A binder for this site on the bacterial methylated-DNA--protein-cysteine methyltransferase faces a mixed chemical problem. A few small hydrophobic side chains lie among serines, glycines and many acidic groups, so burying the greasy parts risks stripping water from charges that then need partners. Everything said here about binding comes from computed structures and outcomes, not from measurement.

The target sequence: MTSSTLRVLTSPIGPIRIEVLDGRVRHVGIADGTEPATPTPAEHSGDAAVASVAVEQVQEYLDRRRTRFDLPLDLPGTPFQRSVWEVLQGIPYGETISYGELARRVGNPAAQRAVGGANRSNPIAIVVPCHRVIGADGGLGGYAFGVERKRWLLDLEQG

The starting minibinder: MTITVLFSAEELRIAARVFIDHFRGRGDVDRAIRRAFRRIVRRHPEELSSLSEEDAARLLALLYLAWRRSGGRPRRARTAYRLQ

Backbone model:
Amino acid sequence: MTSSTLRVLTSPIGPIRIEVLDGRVRHVGIADGTEPATPTPAEHSGDAAVASVAVEQVQEYLDRRRTRFDLPLDLPGTPFQRSVWEVLQGIPYGETISYGELARRVGNPAAQRAVGGANRSNPIAIVVPCHRVIGADGGLGGYAFGVERKRWLLDLEQG
Amino acid sequence: MTITVLFSAEELRIAARVFIDHFRGRGDVDRAIRRAFRRIVRRHPEELSSLSEEDAARLLALLYLAWRRSGGRPRRARTAYRLQ
């Protein structure tokens, strides 16, 4: 039975946890506090390789040396969730869209609350840029890891 | 150290097969990596013959990503590889 490969990198917004399973990134999250997450489960060299590339790309993004990710992703979710997450991947670095615009792009302008829920349930933070969706009034709304981290990511992308 | 190697479409497909099969639960990914790397290193012995198994796996992951960028229809690809 294949177990997931976990890597953690330090960042100004807390430890960023990257999980790879079966050669694909399946989770990226931002942990609270400064606790290290260090256990490396048994892993295949292919999963370790993908994790190494993912860590490098996230580090480059944090250093403002990368504006786009090129990683194999596994985004398990409902068809609706996946359609939302696919639209998110098209929002360019340094740009934002409103929740209303997100609903429009998924083909259901009336679904703002639903796209907001799917946005918050994004399993691959940063790489799938759910932080780039904000309120029409410029307010940040919610973020799974706290609005302070959302603001930090948006500020990072503004240079 | 960064080296740049021009990889053929076939080499990209070889790398992609490893990771596609791995995701589909087919075969032993570690054995597939070793087999794929042996095929690829024969075409680039000076550049690649000294890579560790870890670096070889990372190279194959990068070739797989290049294959994905092509939409699965690669031609030739220049891939810069940074040795760790």
């Amino acid at each position: 039975m294949t177990s997931s490969t976990l890597r953690v990198l330090t960042s100004p917004i807390g430890p960023i946890r990257i999980e790879v399973l079966d050669g694909r990134v399946r989770h990226v999250g931002i942990a609270d506090g400064t606790e290290p997450a260090t256990p490396t489960p048994a892993e295949h060299s292919g999963d370790a390789a993908v994790a190494s590339v993912a860590v490098e790309q996230v580090q480059e993004y944090l250093d403002r040396r990368r504006t786009r990710f090129d990683l194999p992703l596994d985004l398990p979710g409902t068809p609706f969730q996946r359609s939302v997450w696919e639209v998110l991947q098209g929002i360019p670095y340094g740009e934002t869209i409103s929740y209303g615009e997100l609903a429009r792009r998924v083909g259901n302008p009336a679904a703002q609350r639903a796209v907001g829920g799917a946005n918050r349930s994004n399993p691959i933070a940063i790489v799938v840029p759910c932080h780039r969706v904000i309120g029409a009034d410029g307010g940040l709304g919610g973020y799974a890891f706290g609005v302070e981290r959302k603001r930090w990511l948006l500020d990072l992308e503004q240079g | 150290m960064t080296i740049t190697v021009l990889f053929s479409a076939e080499e990209l497909r070889i790398a992609a097969r490893v990771f596609i099969d791995h995701f589909r639960g087919r075969g032993d990914v570690d054995r597939a990596i070793r087999r794929a790397f042996r095929r690829i290193v024969r075409r680039h012995p000076e550049e690649l013959s000294s890579l560790s198994e870890e670096d070889a796996a990372r190279l194959l992951a990068l070739l797989y990503l290049a294959w994905r960028r092509s939409g699965g229809r690669p031609r030739r690809a220049r891939t810069a590889y940074r040795l760790q």

Each design was built on the template, the best sequence up to that point, and compared with it.

The first design made the change A61F in the binder's third helix, where Ala61 only grazed the target's Ala49 and Val50. The modelled interaction got stronger. Phe61 lay against both, and also reached the target's Val53 and Pro72, probably filling a hydrophobic space that a methyl group had left open. This design became the template.

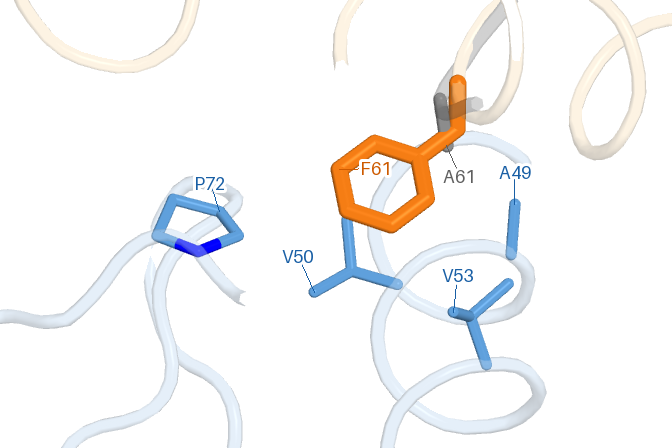
A61F beside the target's Ala49, Val50, Val53 and Pro72, with the old side chain gray, the new one orange and target residues blue. The close-ups each come from a single predicted structure, whose polar contacts are dashed; only those that persist from model to model count as bonds in the text.

Further along that helix, R68W replaced an arginine that formed a salt bridge with the target's Asp70 and a hydrogen bond to the backbone of Leu71. The modelled interaction became far weaker, and no reliable bound arrangement emerged. Tryptophan is bulky and uncharged, so it probably could not stand in for those polar links.

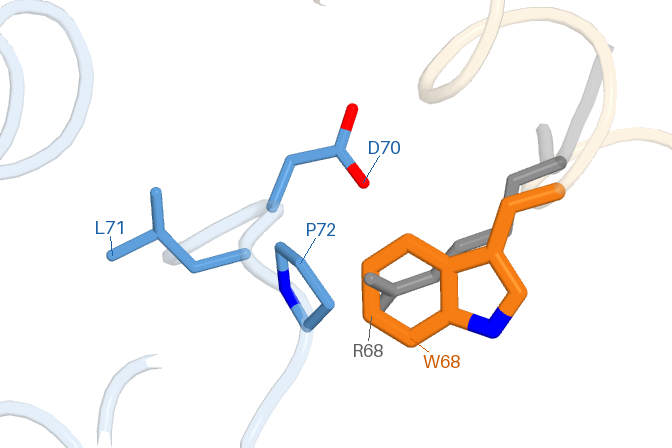
R68W with the target's Asp70, Leu71 and Pro72.

F19L+I33Y+E53A altered three helices at once. The binder's Phe19 had rested on the target's Gly46 and Val50, while Ile33 brushed Ser45 and Gly46, and Glu53 brushed Ser45. Together the changes weakened the modelled interaction. Tyr33 settled on Gly46, but Leu19 kept no consistent contact and Phe61 lost Ala49. Reduced hydrophobic cover is a plausible cause, though no single change can be blamed.

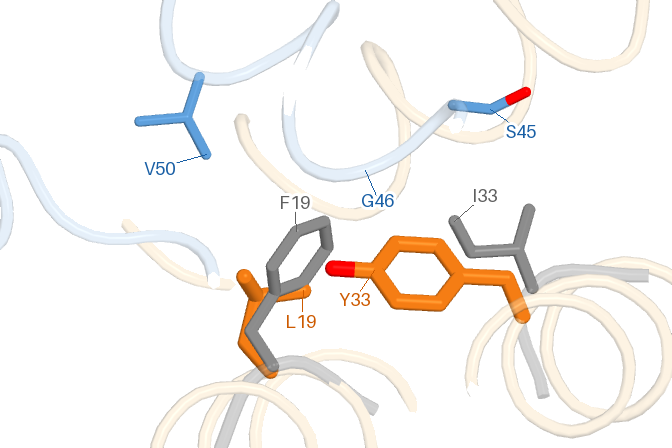
I33Y and F19L near the target's Ser45, Gly46 and Val50.

In the first helix, F23M exchanged a ring that sat against the target's Gly23, Arg24 and Pro72. A stronger modelled interaction resulted. Met23 kept the same partners, while the binder's His22 gained contact with Asp47 and its Leu62 with Val53. The flexible chain may have let its neighbours settle closer. Met23 joined Phe61 in the template.

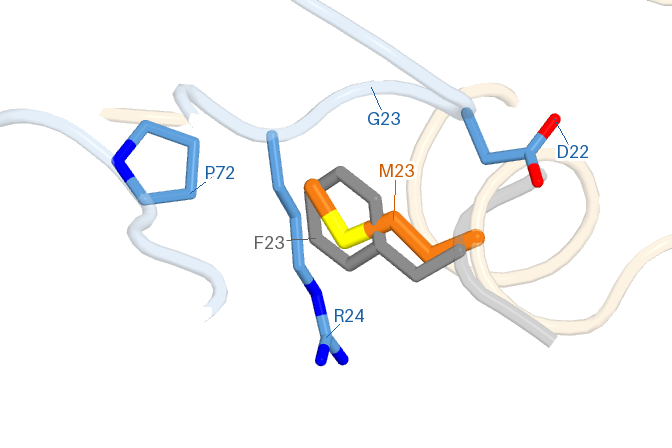
F23M among the target's Asp22, Gly23, Arg24 and Pro72.

I14E put a charge on the first helix, where Ile14 had no lasting contact with the target. The modelled interaction stayed about the same. Glu14 made none either, suggesting a position outside the interface, and the change was not kept.

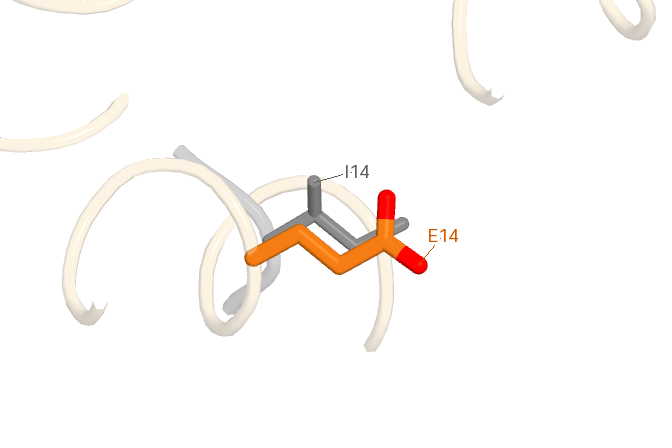
I14E, with no target residue close enough to be drawn.

Next came D30S+L62Q+L65M. In the second helix, Asp30 had touched the target's His44 and hydrogen-bonded to the backbone of Ser45; in the third, Leu62 covered Val53 and Leu65 met Asp70. This combination left the modelled interaction much weaker. Ser30 and Met65 hardly reached their partners, and Gln62 lost Val53. Loosening at several places probably added up, but the shares could not be separated.

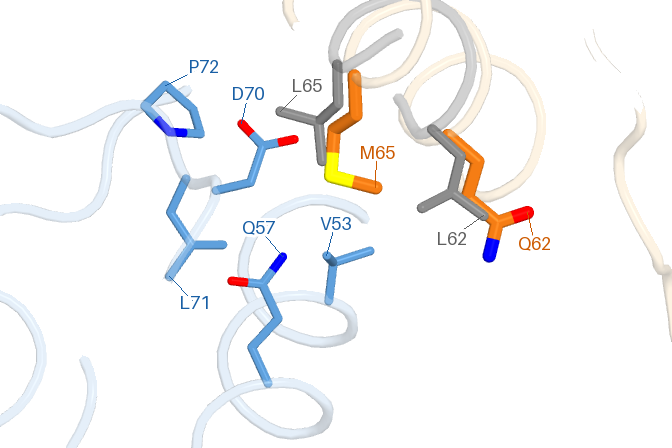
L65M and L62Q with the target's Val53, Gln57, Asp70, Leu71 and Pro72.

F61W enlarged the ring that lay on the target's Ala49, Val50, Val53 and Pro72. The modelled interaction weakened sharply, with no trustworthy placement of the binder. Since phenylalanine had also outdone alanine, this space seemed to have a preferred size, which an indole exceeded.

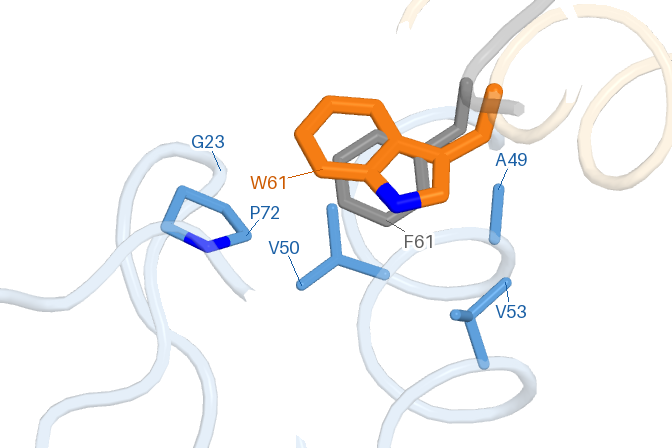
F61W against the target's Gly23, Ala49, Val50, Val53 and Pro72.

One helical turn away, A57L lengthened a side chain that rested on the target's Ser45. The result was a far weaker modelled interaction. Leu57 still touched Ser45, but the binder's Val29 and Asp30 lost His44, and Asp30 lost its backbone hydrogen bond. The added bulk probably propped the second helix away from the target.

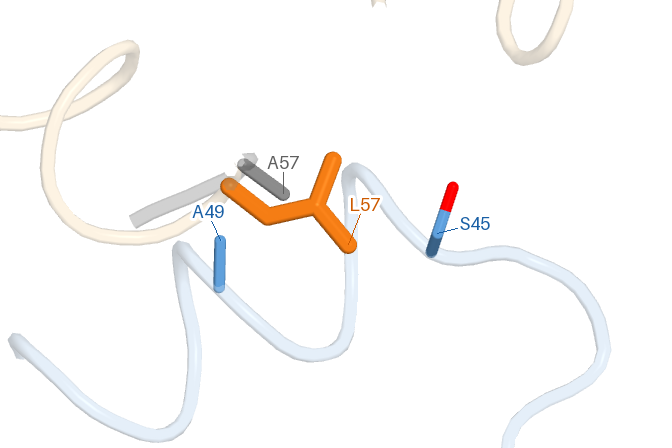
A57L next to the target's Ser45 and Ala49.

E53R reversed the charge of a binder residue that only skimmed the target's Ser45. Little changed in the modelled interaction. Arg53 found no regular partner, although Asp30 gained a hydrogen bond to Ser45. Charge apparently mattered little at this edge, and the template kept Glu53.

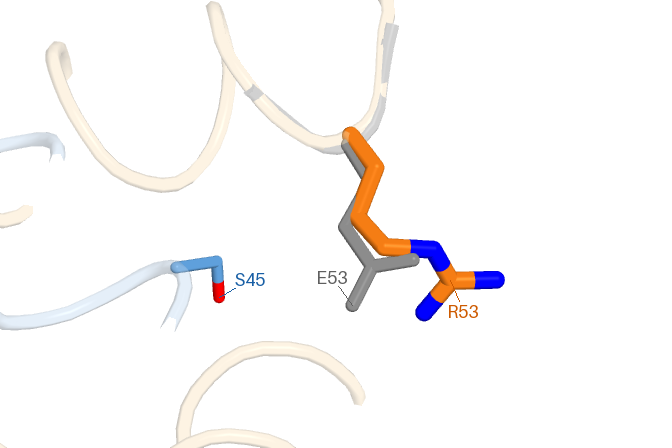
E53R near the target's Ser45.

M23Y+E53H+L65Q combined that position with two others: Met23, which contacted the target's Gly23, Arg24 and Pro72, and Leu65, which contacted Asp70. The modelled interaction got much weaker, and the complex could not be placed with confidence. Polar groups at two formerly nonpolar contacts may have been costly to bury, but none of these changes was tested alone.

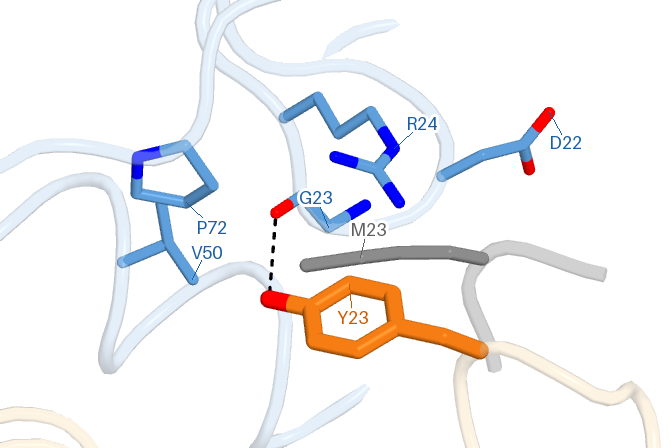
M23Y with the target's Asp22, Gly23, Arg24, Val50 and Pro72.

G25R+T79I+Q84R changed two loop residues and a strand residue of the binder, none in sustained contact with the target. Here the modelled interaction grew stronger. Arg25 formed a salt bridge with the target's Asp22, Arg84 lightly touched Ser52 and Glu56, and Ile79 stayed clear. Positive charge beside acidic groups is a likely explanation, though the credit belongs to the set. All three entered the template.

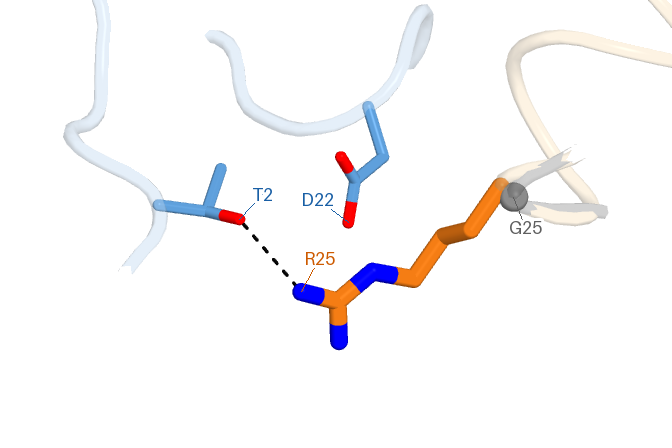
G25R beside the target's Thr2 and Asp22.

R68L put a branched hydrocarbon in place of the arginine linked to the target's Asp70 and Leu71 backbone. The modelled interaction was greatly weakened. Leu68 merely grazed Pro72, and the binder's Met23 and Tyr64 both lost that proline. The arginine's polar bonds may have held this loop in position for other contacts.

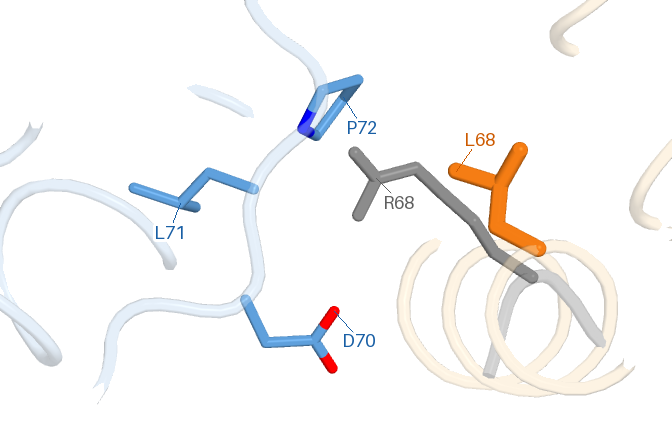
R68L with the target's Asp70, Leu71 and Pro72.

With L65F, a ring replaced the leucine resting on the target's Asp70. The modelled interaction again came out far weaker. Phe65 reached Leu71 and Pro72 as well as Asp70, yet the binder's Met23 and Tyr64 lost Pro72, and Phe19 lost Val50. The ring seemed to win its own contacts by displacing others.

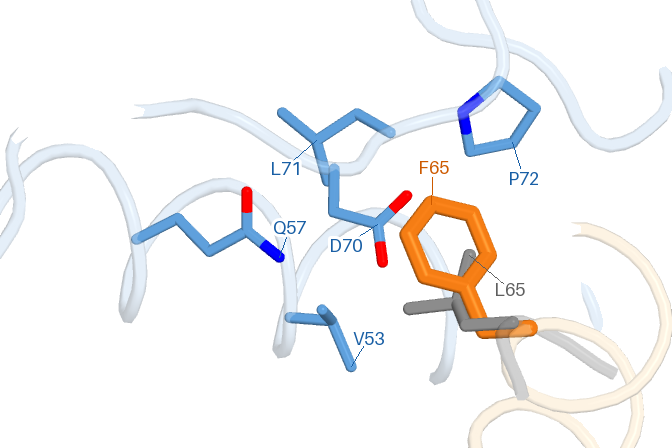
L65F among the target's Val53, Gln57, Asp70, Leu71 and Pro72.

H22M removed a binder histidine that touched the target's Asp22, His44 and Asp47 and hydrogen-bonded to Asp47 and the Gly23 backbone. The modelled interaction held roughly level. Met22 lay against Gly23, His44 and Gly46, while the binder's Asp30 gained a hydrogen bond to Ser45 and its Arg82 a salt bridge with Glu56. These gains may have offset the lost bonds. His22 stayed in the template.

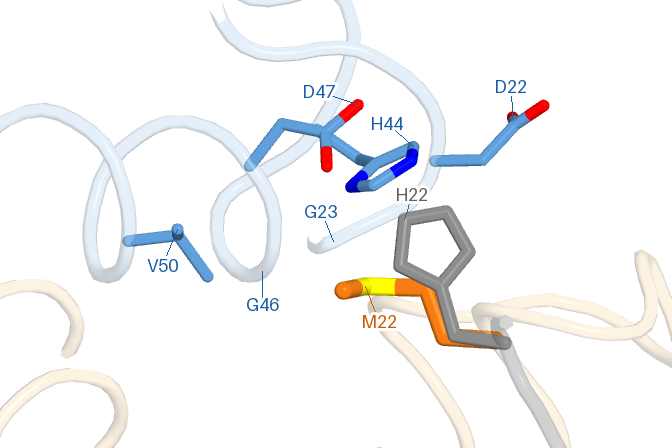
H22M with the target's Asp22, Gly23, His44, Gly46, Asp47 and Val50.

R69N shortened and neutralised a third-helix arginine that was also salt-bridged to the target's Asp70. This made no clear difference to the modelled interaction. Asn69 hydrogen-bonded to the same aspartate, so a neutral donor appeared sufficient while Arg68 remained. The change was not adopted.

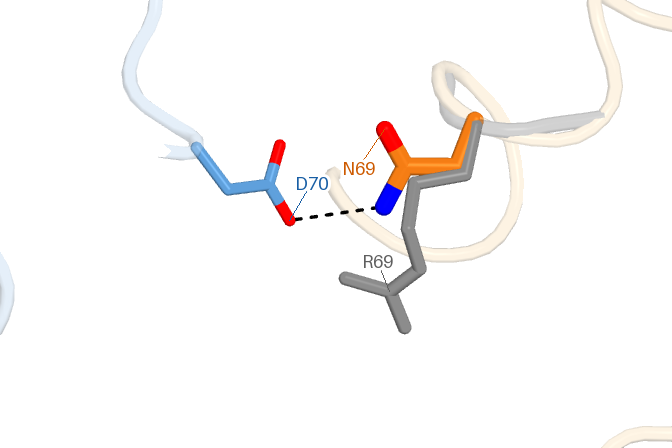
R69N beside the target's Asp70.

R25Y+L65E+R84A replaced Arg25, paired with the target's Asp22; Leu65, against Asp70; and Arg84, just touching Ser52 and Glu56. The modelled interaction became much weaker, with no dependable bound structure. Removing positive charges and adding a carboxylate near Asp70 would be expected to suit an acidic surface poorly, although the individual effects were unresolved.

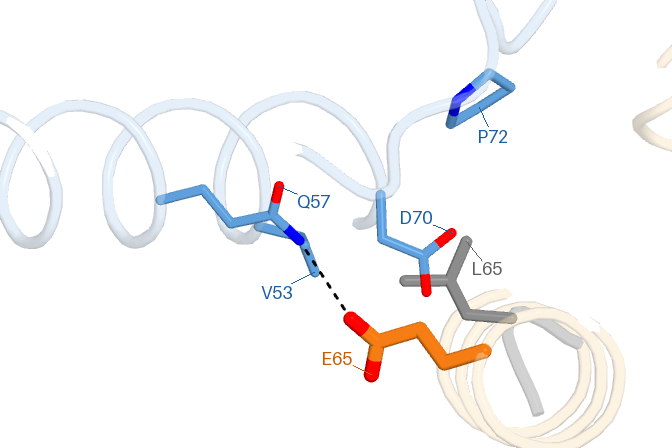
L65E with the target's Val53, Gln57, Asp70 and Pro72.

R68M offered a long, flexible, neutral chain in place of the arginine bonded to the target's Asp70 and Leu71. The modelled interaction got weaker, though less drastically than with tryptophan or leucine. Met68 lay on Pro72, which the binder's Met23 lost. Methionine perhaps mimicked arginine's shape, but could not supply its charge or hydrogen bond.

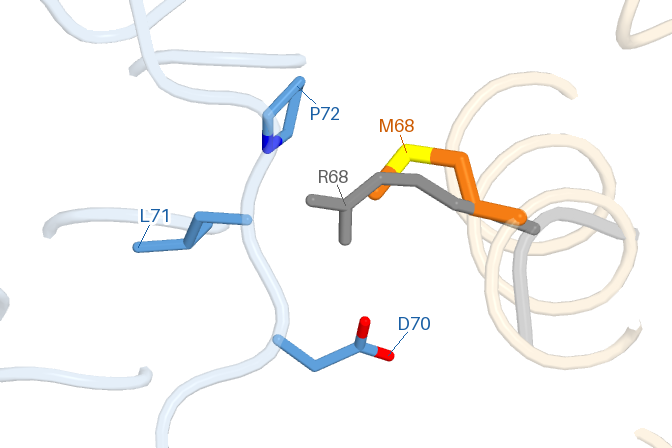
R68M with the target's Asp70, Leu71 and Pro72.

The best design overall was therefore the template carrying F23M+G25R+A61F+T79I+Q84R. Its modelled interaction was far stronger than that of the start, and its interface was predicted with confidence.

Its sequence: MTITVLFSAEELRIAARVFIDHMRRRGDVDRAIRRAFRRIVRRHPEELSSLSEEDAARLLFLLYLAWRRSGGRPRRARIAYRLR

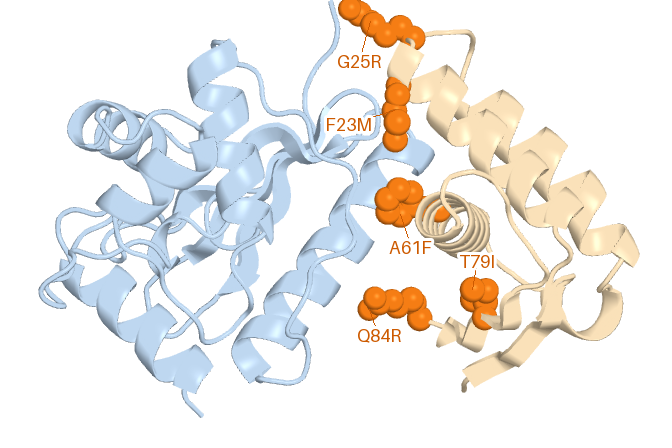
The whole final complex, with the target pale blue, the binder pale orange and side chains that differ from the start as orange spheres.

The predictions favored a closely fitted hydrophobic centre with polar partners around it. On the binder, position 61 was best served by phenylalanine, covering the target's Ala49, Val50, Val53 and Pro72, and position 23 by flexible methionine. Position 57 favored a small side chain, position 65 leucine, and position 68 arginine, engaging Asp70 and the Leu71 backbone. Phe19, Asp30, Leu62 and the Arg25 salt bridge to Asp22 also looked worth keeping, though they were varied only in combinations. Binder positions 14, 22, 53 and 69 tolerated the single changes tried. The predictions argued against extra bulk at 57, 61 or 65, against a nonpolar residue at 68, and, more tentatively, against negative charge facing the target's Asp70.